# A helical minibinder against a Poales glutathione transferase

A tryptophan lay at the heart of the binding site on this glutathione transferase from Poales, surrounded by aromatic and aliphatic side chains, with charged residues toward the edges. An 86-residue minibinder addressed the site with two helices and the loop between them.

Target sequence: MPKDPYDLAQARFWAKFADDKGTMSLLHVFSKEGEVQQKAVEEAREVFKTLEQALEGKKFFGGNCINYLDLAIGWYAFWLPIIEETANVSMVDDANAPLLKAWLGRFLEVDVIKSILPPRDKTSEMSKIRRNQLLSNMP

Starting binder sequence: MDPLEIIILVLRLQIKPAAIFLDSDKAKEIIEMLLKPVLKFLNDEIKKAKKKDDEDDDSKDEIKKIEKAMDKAEDMFDDAMDDIDD

Predicted structure:
């Protein structure tokens, strides 16, 4: 946990921002097509561009090591590449959020995080099946 | 951050996206696959604590904290499986 009350409040703010603004957009990116999906991609890109501001000048959101905010949005490091691959979109790239993109790789390399990740290839296969189901059920 | 807290947070954070982006059977499968490495890591930490440890009450307290983290991880797993069935 961040020890400075101000740093803790900022971490909670950014975590809530990501949850409130990002999760629904990512669901729509994953489960929709066409204009609805495109709008959700634009919303997600804006969320990630904004989140990147909290990372400026830092290796992790906690500075030189991971903290509460890194953990609160750490699932992005594993799941965003899978969502992008499965839905054939780009939300975190050098044009939009280069610092966050670099952070995705750094977070996955933290030893304890790396040791307890699910199998990426299996998860990717499962997510493709799920997306096909969701699209098949849509009018 | 305490490695035990990190593991519990990561497990919690994987449960939510698995429930969102996978169907029920696959979400359960991923969550089951996560529990095993988490429990293995915690058991390895108990072994390390016991090795430090011809020591005293501090080592015993560390082992109890790790066992509590194992119980919490199993509770989170059970809750997640129930939530996915709903």
């Amino acid at each position: 946990m961040p020890k400075d009350p101000y740093d803790l409040a900022q971490a909670r703010f950014w975590a809530k921002f990501a949850d409130d603004k990002g999760t629904m957009s990512l669901l729509h990116v994953f489960s929709k097509e066409g204009e609805v999906q495109q709008k959700a991609v634009e919303e997600a890109r804006e969320v990630f561009k904004t989140l990147e501001q909290a990372l400026e000048g830092k290796k992790f959101f906690g500075g030189n090591c991971i903290n509460y905010l890194d953990l609160a949005i750490g699932w992005y490091a594993f799941w965003l590449p899978i969502i992008e691959e499965t839905a054939n979109v780009s939300m975190v790239d050098d044009a939009n959020a280069p610092l966050l993109k670099a952070w995705l790789g750094r977070f996955l390399e933290v030893d304890v995080i790396k040791s307890i990740l699910p199998p990426r290839d299996k998860t990717s296969e499962m997510s493709k099946i799920r997306r096909n189901q969701l699209l098949s059920n849509m009018p | 951050m305490d490695p035990l807290e990190i593991i519990i947070l990561v497990l919690r954070l994987q449960i939510k996206p698995a429930a969102i982006f996978l169907d029920s059977d696959k979400a359960k499968e991923i969550i089951e696959m996560l529990l095993k490495p988490v429990l293995k890591f915690l058991n390895d930490e108990i072994k390390k604590a016991k090795k430090k440890d011809d020591e005293d009450d501090d080592s015993k307290d560390e082992i109890k904290k790790i066992e509590k983290a194992m119980d919490k991880a199993e509770d989170m797993f059970d809750d997640a499986m129930d939530d996915i069935d709903d």

All structures and binding effects here were model predictions, and experiments might show otherwise. Each variant was made from the best design so far, called the current lead, and compared with it. Edits were carried forward only when they produced a new lead.

## The first helix and the loop

When isoleucine 7 to leucine, leucine 9 to tyrosine, proline 17 to arginine and leucine 34 to glutamate were introduced together, predicted binding weakened sharply. The original residues had covered much of the target's nonpolar surface: Ile7 against Val112 and Ile116, Leu9 against Leu71, Pro17 against Trp75 and Trp79, and Leu34 against Leu117 and Pro118. The variant could not be placed reliably on the target, and no single edit could be blamed.

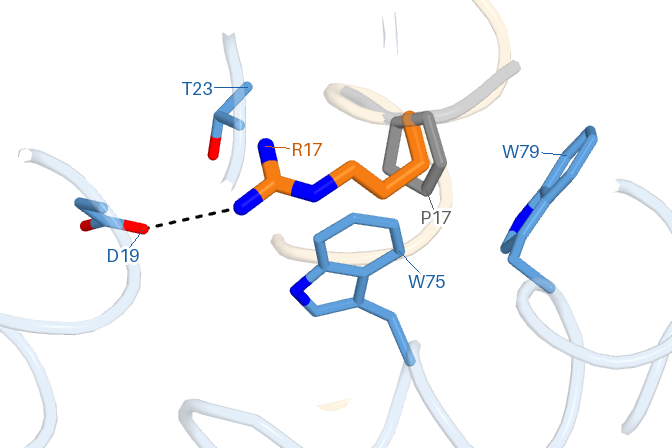
Proline 17 to arginine near target Asp19, Thr23, Trp75 and Trp79, with the old side chain gray, the new one orange and target residues blue. Here and below, any dashes link polar atoms that lie close in one sampled model; the description keeps to bonds found in a majority of the models.

For leucine 22 to tyrosine, the prediction was a large loss of affinity. From the binder's loop, Leu22 had nestled among target Trp79, Met126 and Ser127. The tyrosine variant had no dependable bound structure, perhaps because a rigid ring was too bulky for that space.

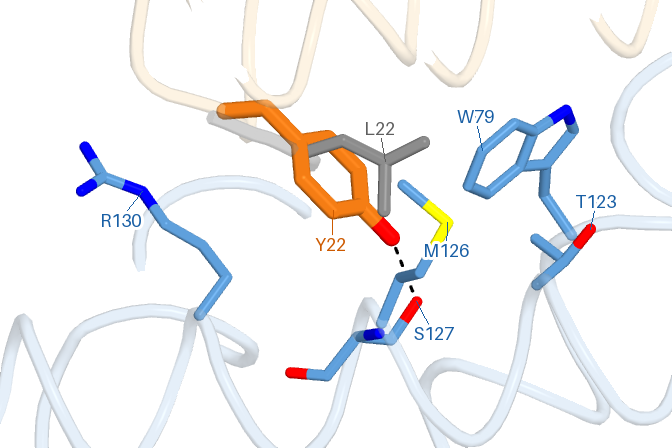
Leucine 22 to tyrosine beside target Trp79, Met126 and Ser127.

With lysine 16 to tyrosine in the binder, predicted affinity fell. Lys16 had formed a salt bridge with target Asp19. Tyrosine hydrogen-bonded to the same aspartate and touched Thr23, but a neutral hydroxyl was probably a poor substitute for a positive charge.

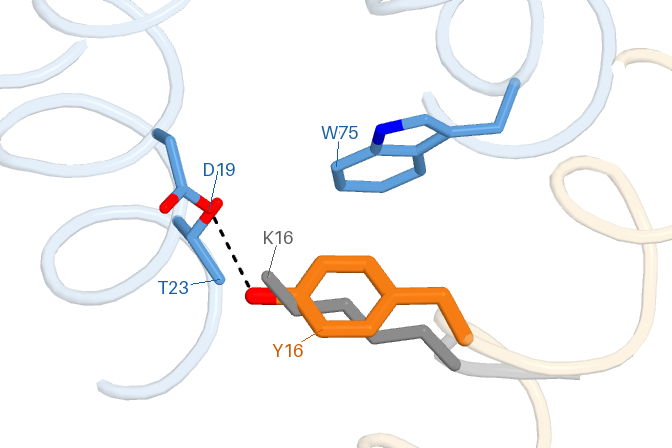
Lysine 16 to tyrosine near target Asp19, Thr23 and Trp75.

After leucine 22 to methionine, the complex was expected to form about as readily as before. Methionine kept the contacts with target Trp79, Met126 and Ser127 and also reached Arg130. A flexible nonpolar chain apparently fitted where tyrosine had not, though it offered no advantage over leucine.

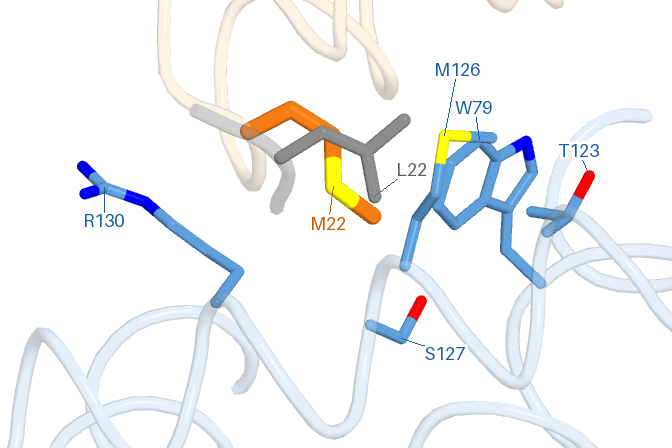
Leucine 22 to methionine among target Trp79, Met126, Ser127 and Arg130.

## The second helix and its neighbors

The isoleucine 30 to proline variant was predicted to bind better and became the current lead. Ile30 had touched target Pro118, Thr123 and Met126, whereas proline kept only Met126. Elsewhere, binder Ala18 met target Trp79, Leu22 met Thr123 and Met33 met Pro118, while Lys16 lost its salt bridge. Proline tends to bend helices and may have reseated its neighbors, but these mixed changes did not clearly explain the gain.

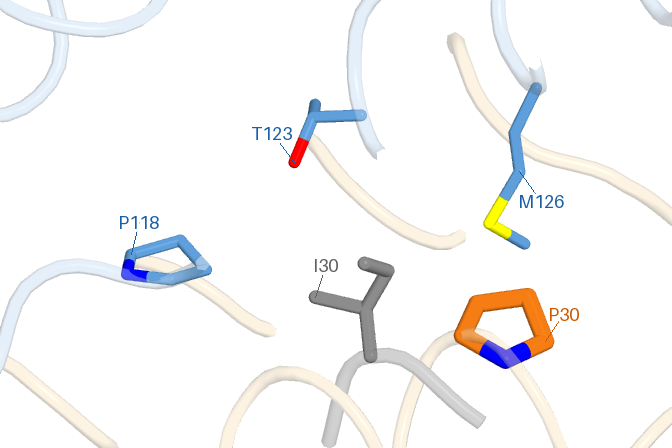
Isoleucine 30 to proline near target Pro118, Thr123 and Met126.

Introducing proline 37 to tyrosine greatly weakened modelled binding. Pro37, in the second helix, had rested on target Ile116 and Leu117. With tyrosine there, no convincing complex emerged, so the contacts could offer no explanation.

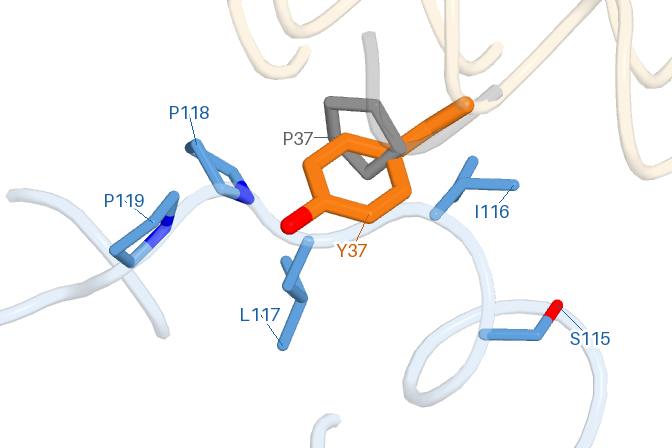
Proline 37 to tyrosine beside target Ile116, Leu117 and Pro119.

The predicted outcome of proline 37 to glycine was a steep drop in affinity. Glycine only grazed target Ile116, and binder Met33 lost its contact with target Pro118, although the first helix found some new contacts. Removing the ring probably sacrificed nonpolar packing and loosened the backbone.

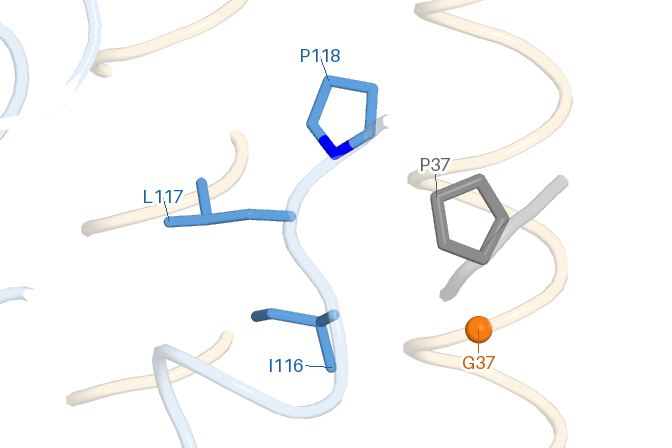
Glycine in place of proline 37, near target Ile116, Leu117 and Pro118.

## The tryptophan patch and the flanking nonpolar surface

When glutamine 14 to leucine and aspartate 23 to asparagine were put into the binder, predicted affinity fell a long way. Gln14 had hydrogen-bonded to target Trp79, which leucine could not do, and the new side chain lay against Pro118. In the loop, Asp23 had only brushed the target, while Asn23 made a backbone hydrogen bond to target Arg130. The whole binder shifted, pulling its Ile7 off target Val112 and Ile116. Either edit could have been responsible.

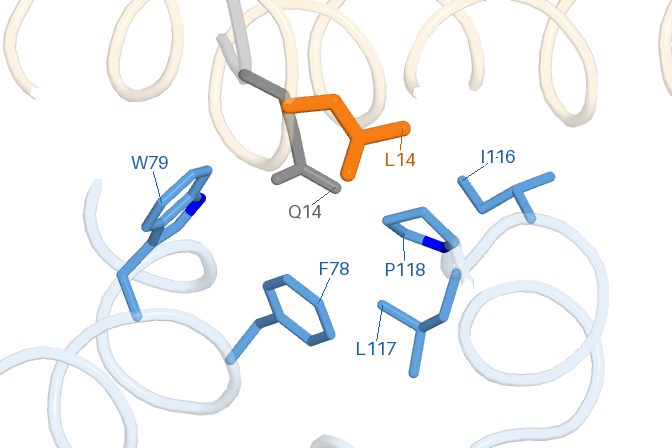
Glutamine 14 to leucine near target Phe78, Trp79 and Pro118.

With proline 17 to arginine alone, the complex was expected to form more readily, and this variant became the current lead. Arginine preserved the packing on target Trp75 and Trp79 and added a salt bridge to Asp19. Its long chain and charged tip seemed well matched to aromatic rings beside an acid. The same edit had appeared in the unsuccessful four-edit variant, showing how a combination can conceal a useful change.

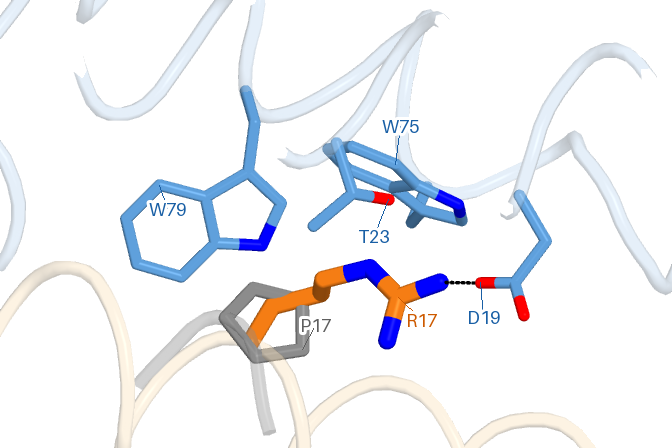
Proline 17 to arginine beside target Asp19, Trp75 and Trp79.

The valine 38 to threonine variant was judged far worse in predicted binding. Val38 had packed against target Ile116, which the similarly shaped but polar threonine scarcely reached. Farther away, binder Asp23 lost a salt bridge to target Arg130, and binder Ser24 hydrogen-bonded to that arginine instead. Either the local or the distant change might have mattered.

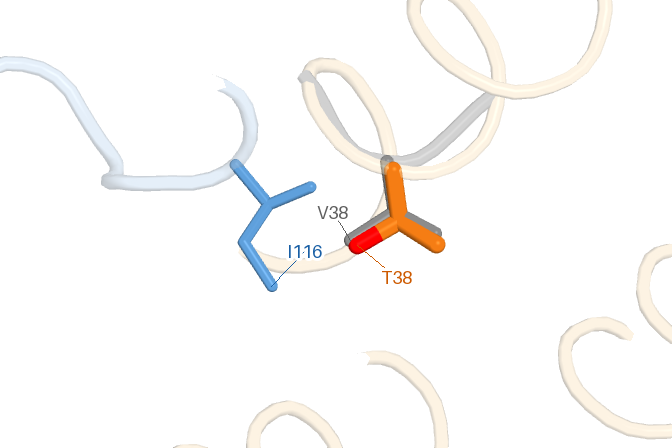
Valine 38 to threonine next to target Ile116.

Once leucine 9 to isoleucine was introduced, computed binding stayed about the same. Both isomers lay against target Leu71, suggesting that this first-helix contact was indifferent to where the side chain branched.

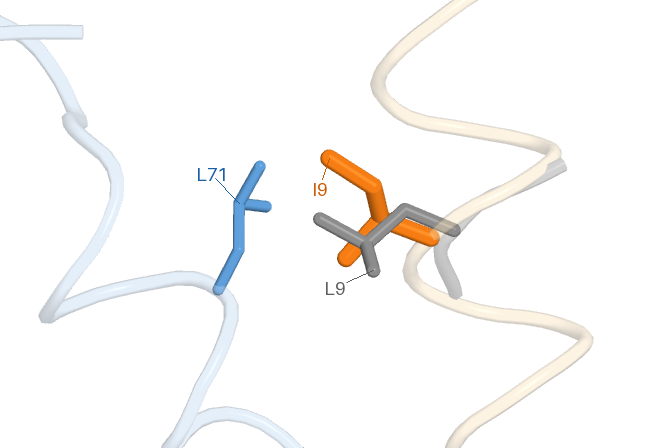
Leucine 9 to isoleucine next to target Leu71.

For lysine 26 to glutamine, the model predicted a loss of affinity. Lys26, early in the second helix, had no persistent contact in the current lead, while glutamine touched target Met126, Ile129 and Arg130. The added contacts did not account for the result: touching more of the target was no guarantee of improvement.

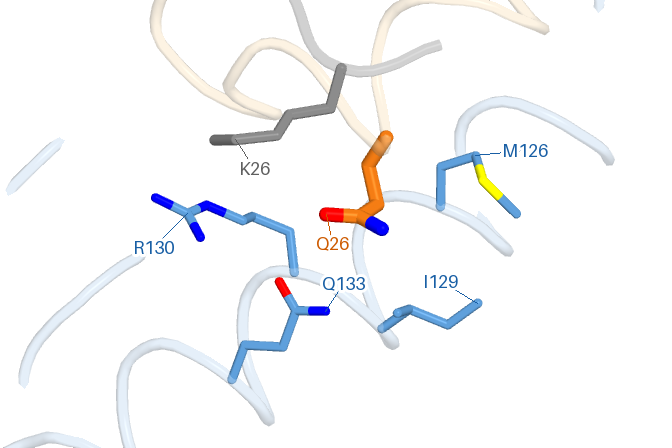
Lysine 26 to glutamine near target Met126, Ile129 and Arg130, with the old binder laid onto the new pose.

When proline 37 to tyrosine was put into the lead that now carried Arg17, predicted affinity held. Tyrosine traded target Ile116 and Leu117 for Pro119. The binder's first helix gained contacts, while its Met33 lost target Pro118, Thr123 and Met126. The same edit had been very costly before, so its effect apparently depended on the rest of the binder, perhaps on firmer anchoring through Arg17.

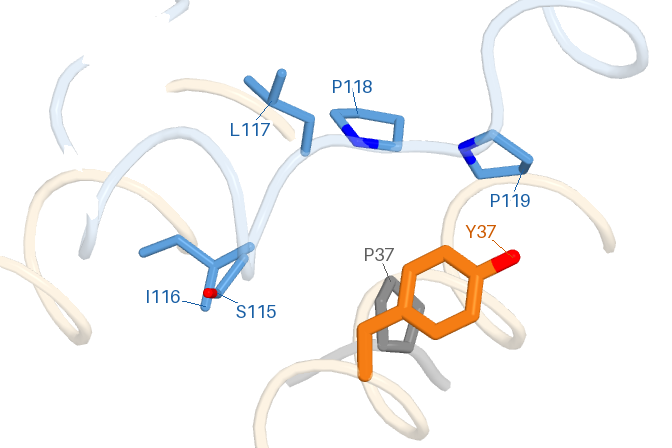
Proline 37 to tyrosine along target Ile116, Leu117, Pro118 and Pro119.

After isoleucine 7 to alanine, arginine 17 to proline, valine 38 to threonine and leucine 39 to methionine, the complex was expected to form less readily. Ala7 kept target Ile116 but lost Val112, and Thr38 hardly touched Ile116. Pro17 retained both target tryptophans but gave up the salt bridge to Asp19. Neither residue at position 39 engaged the target steadily. Undoing the arginine plausibly contributed, although the edits were not separated.

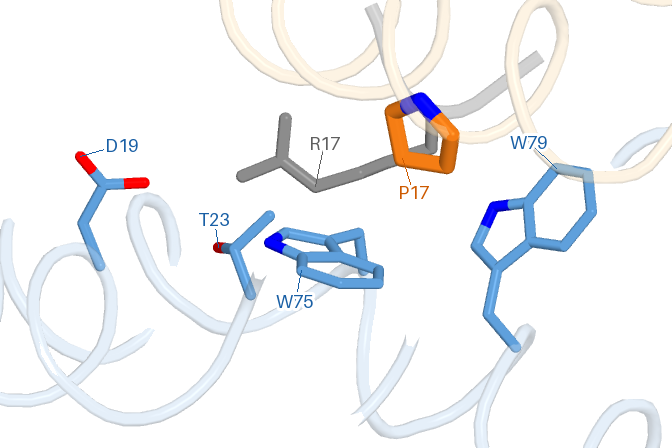
Arginine 17 to proline near target Asp19, Trp75 and Trp79.

The arginine 17 to glutamate variant was predicted to bind much worse, and no trustworthy placement was found for it. The edit put a negative charge where arginine had paired with target Asp19 and lain on Trp75 and Trp79. Repulsion from the aspartate was the likely cause.

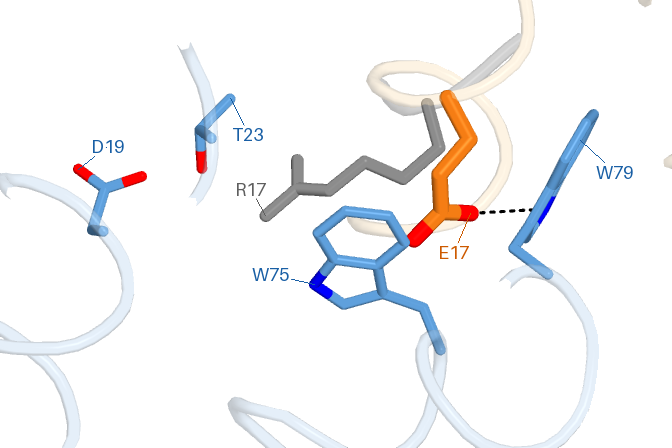
Arginine 17 to glutamate near target Asp19, Thr23, Trp75 and Trp79.

## Across both helices

Introducing leucine 13 to isoleucine with lysine 26 to glutamine weakened predicted binding severely. Ile13 kept the contact with target Ala72 and added Trp75, Gln26 reached target Met126, and binder Met33 lost target Pro118. Since the glutamine alone had been less costly, isoleucine probably added a penalty, though the contacts did not show why.

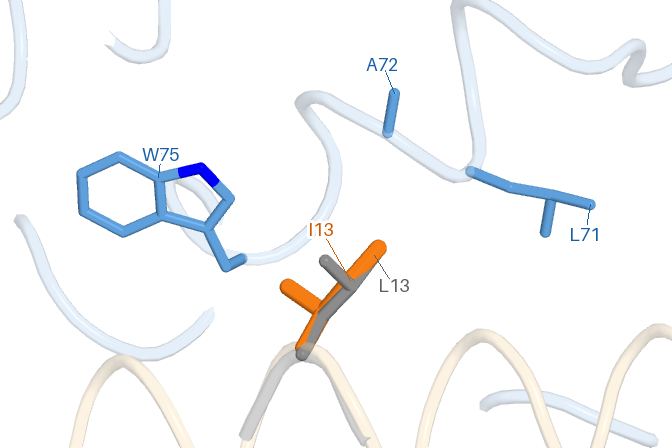
Leucine 13 to isoleucine among target Leu71, Ala72 and Trp75.

For arginine 17 to lysine, lysine 26 to glutamine, proline 37 to tyrosine and phenylalanine 41 to tyrosine together, the prediction was a gain of affinity, and the variant became the current lead. Lys17 kept the salt bridge and tryptophan packing and added a hydrogen bond to target Thr23. Gln26 met target Met126, Ile129 and Arg130, and Tyr37 moved onto Pro119. Tyr41 added target Val112 to the Ser115 and Ile116 that phenylalanine had covered. Singly, Gln26 had been unfavorable and Tyr37 neutral at best, so the gain might have come from the other edits or from the combination.

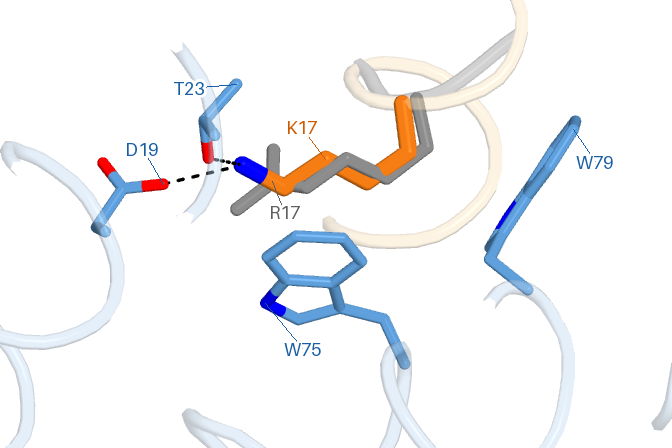
Arginine 17 to lysine beside target Asp19, Thr23, Trp75 and Trp79.

When proline 30 to glutamate and valine 38 to threonine were put in together, predicted affinity rose, giving a new lead. Pro30 had touched target Lys122 and Met126, whereas glutamate packed against Thr123 and hydrogen-bonded to it. Thr38 again made little contact with target Ile116. Binder Met1, Pro3 and Ile6 gained contacts, while Gln14 lost its hydrogen bond to target Trp79. Glutamate was a plausible source of the gain, given threonine's earlier cost, but it was never tested alone.

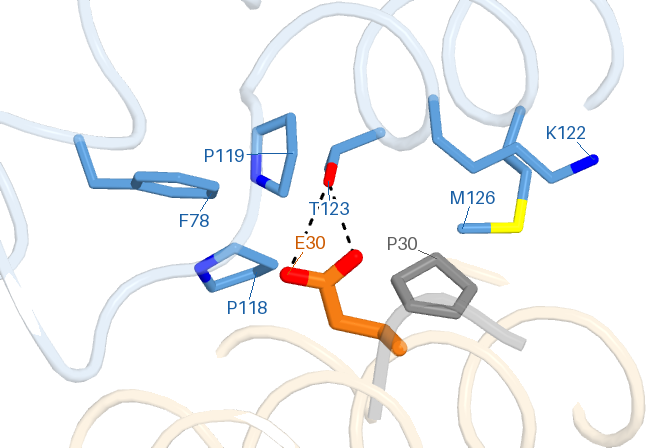
Proline 30 to glutamate near target Lys122, Thr123 and Met126.

## The assembled interface

That variant was the best overall, with a confidently modelled interface and far better predicted binding than the start. Its new residues were Lys17, Gln26, Glu30, Tyr37, Thr38 and Tyr41.

Final binder sequence: MDPLEIIILVLRLQIKKAAIFLDSDQAKEEIEMLLKYTLKYLNDEIKKAKKKDDEDDDSKDEIKKIEKAMDKAEDMFDDAMDDIDD

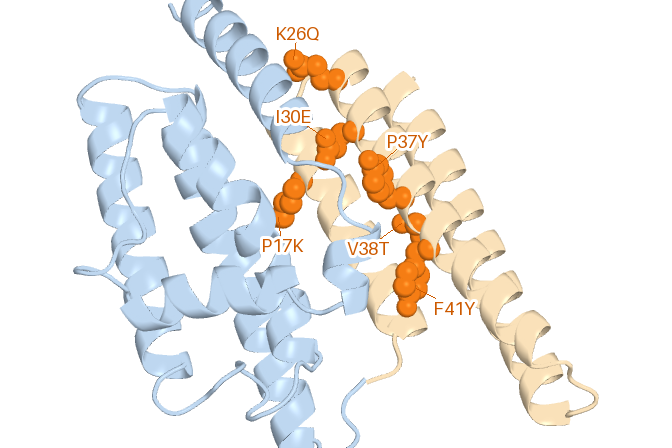
The whole final complex, with the target pale blue, the binder pale orange and side chains differing from the start as orange spheres.

The predictions favored a nonpolar core with polar partners at its edges. Aliphatic binder residues at 6, 7, 9, 10 and 13 covered the target surface around Leu71, Ala72, Val112 and Ile116. Binder Phe21 sat among target Leu26, Phe30, Trp75 and Trp79, and position 22 suited leucine or methionine. Position 17 favored a long, positive side chain that could lie on the tryptophans and reach target Asp19, with Lys16 alongside. On the second helix, glutamates at 29 and 30 met target Lys122 and Thr123, while Met33, Leu34, Tyr37 and Tyr41 covered the target stretch from Ser115 to Pro119.

The predictions argued against an acid at binder position 17, tyrosine at 16 or 22, and glycine at 37. Gln26, Tyr37 and Thr38 appeared in the best design only through combined edits, and none was favored on its own.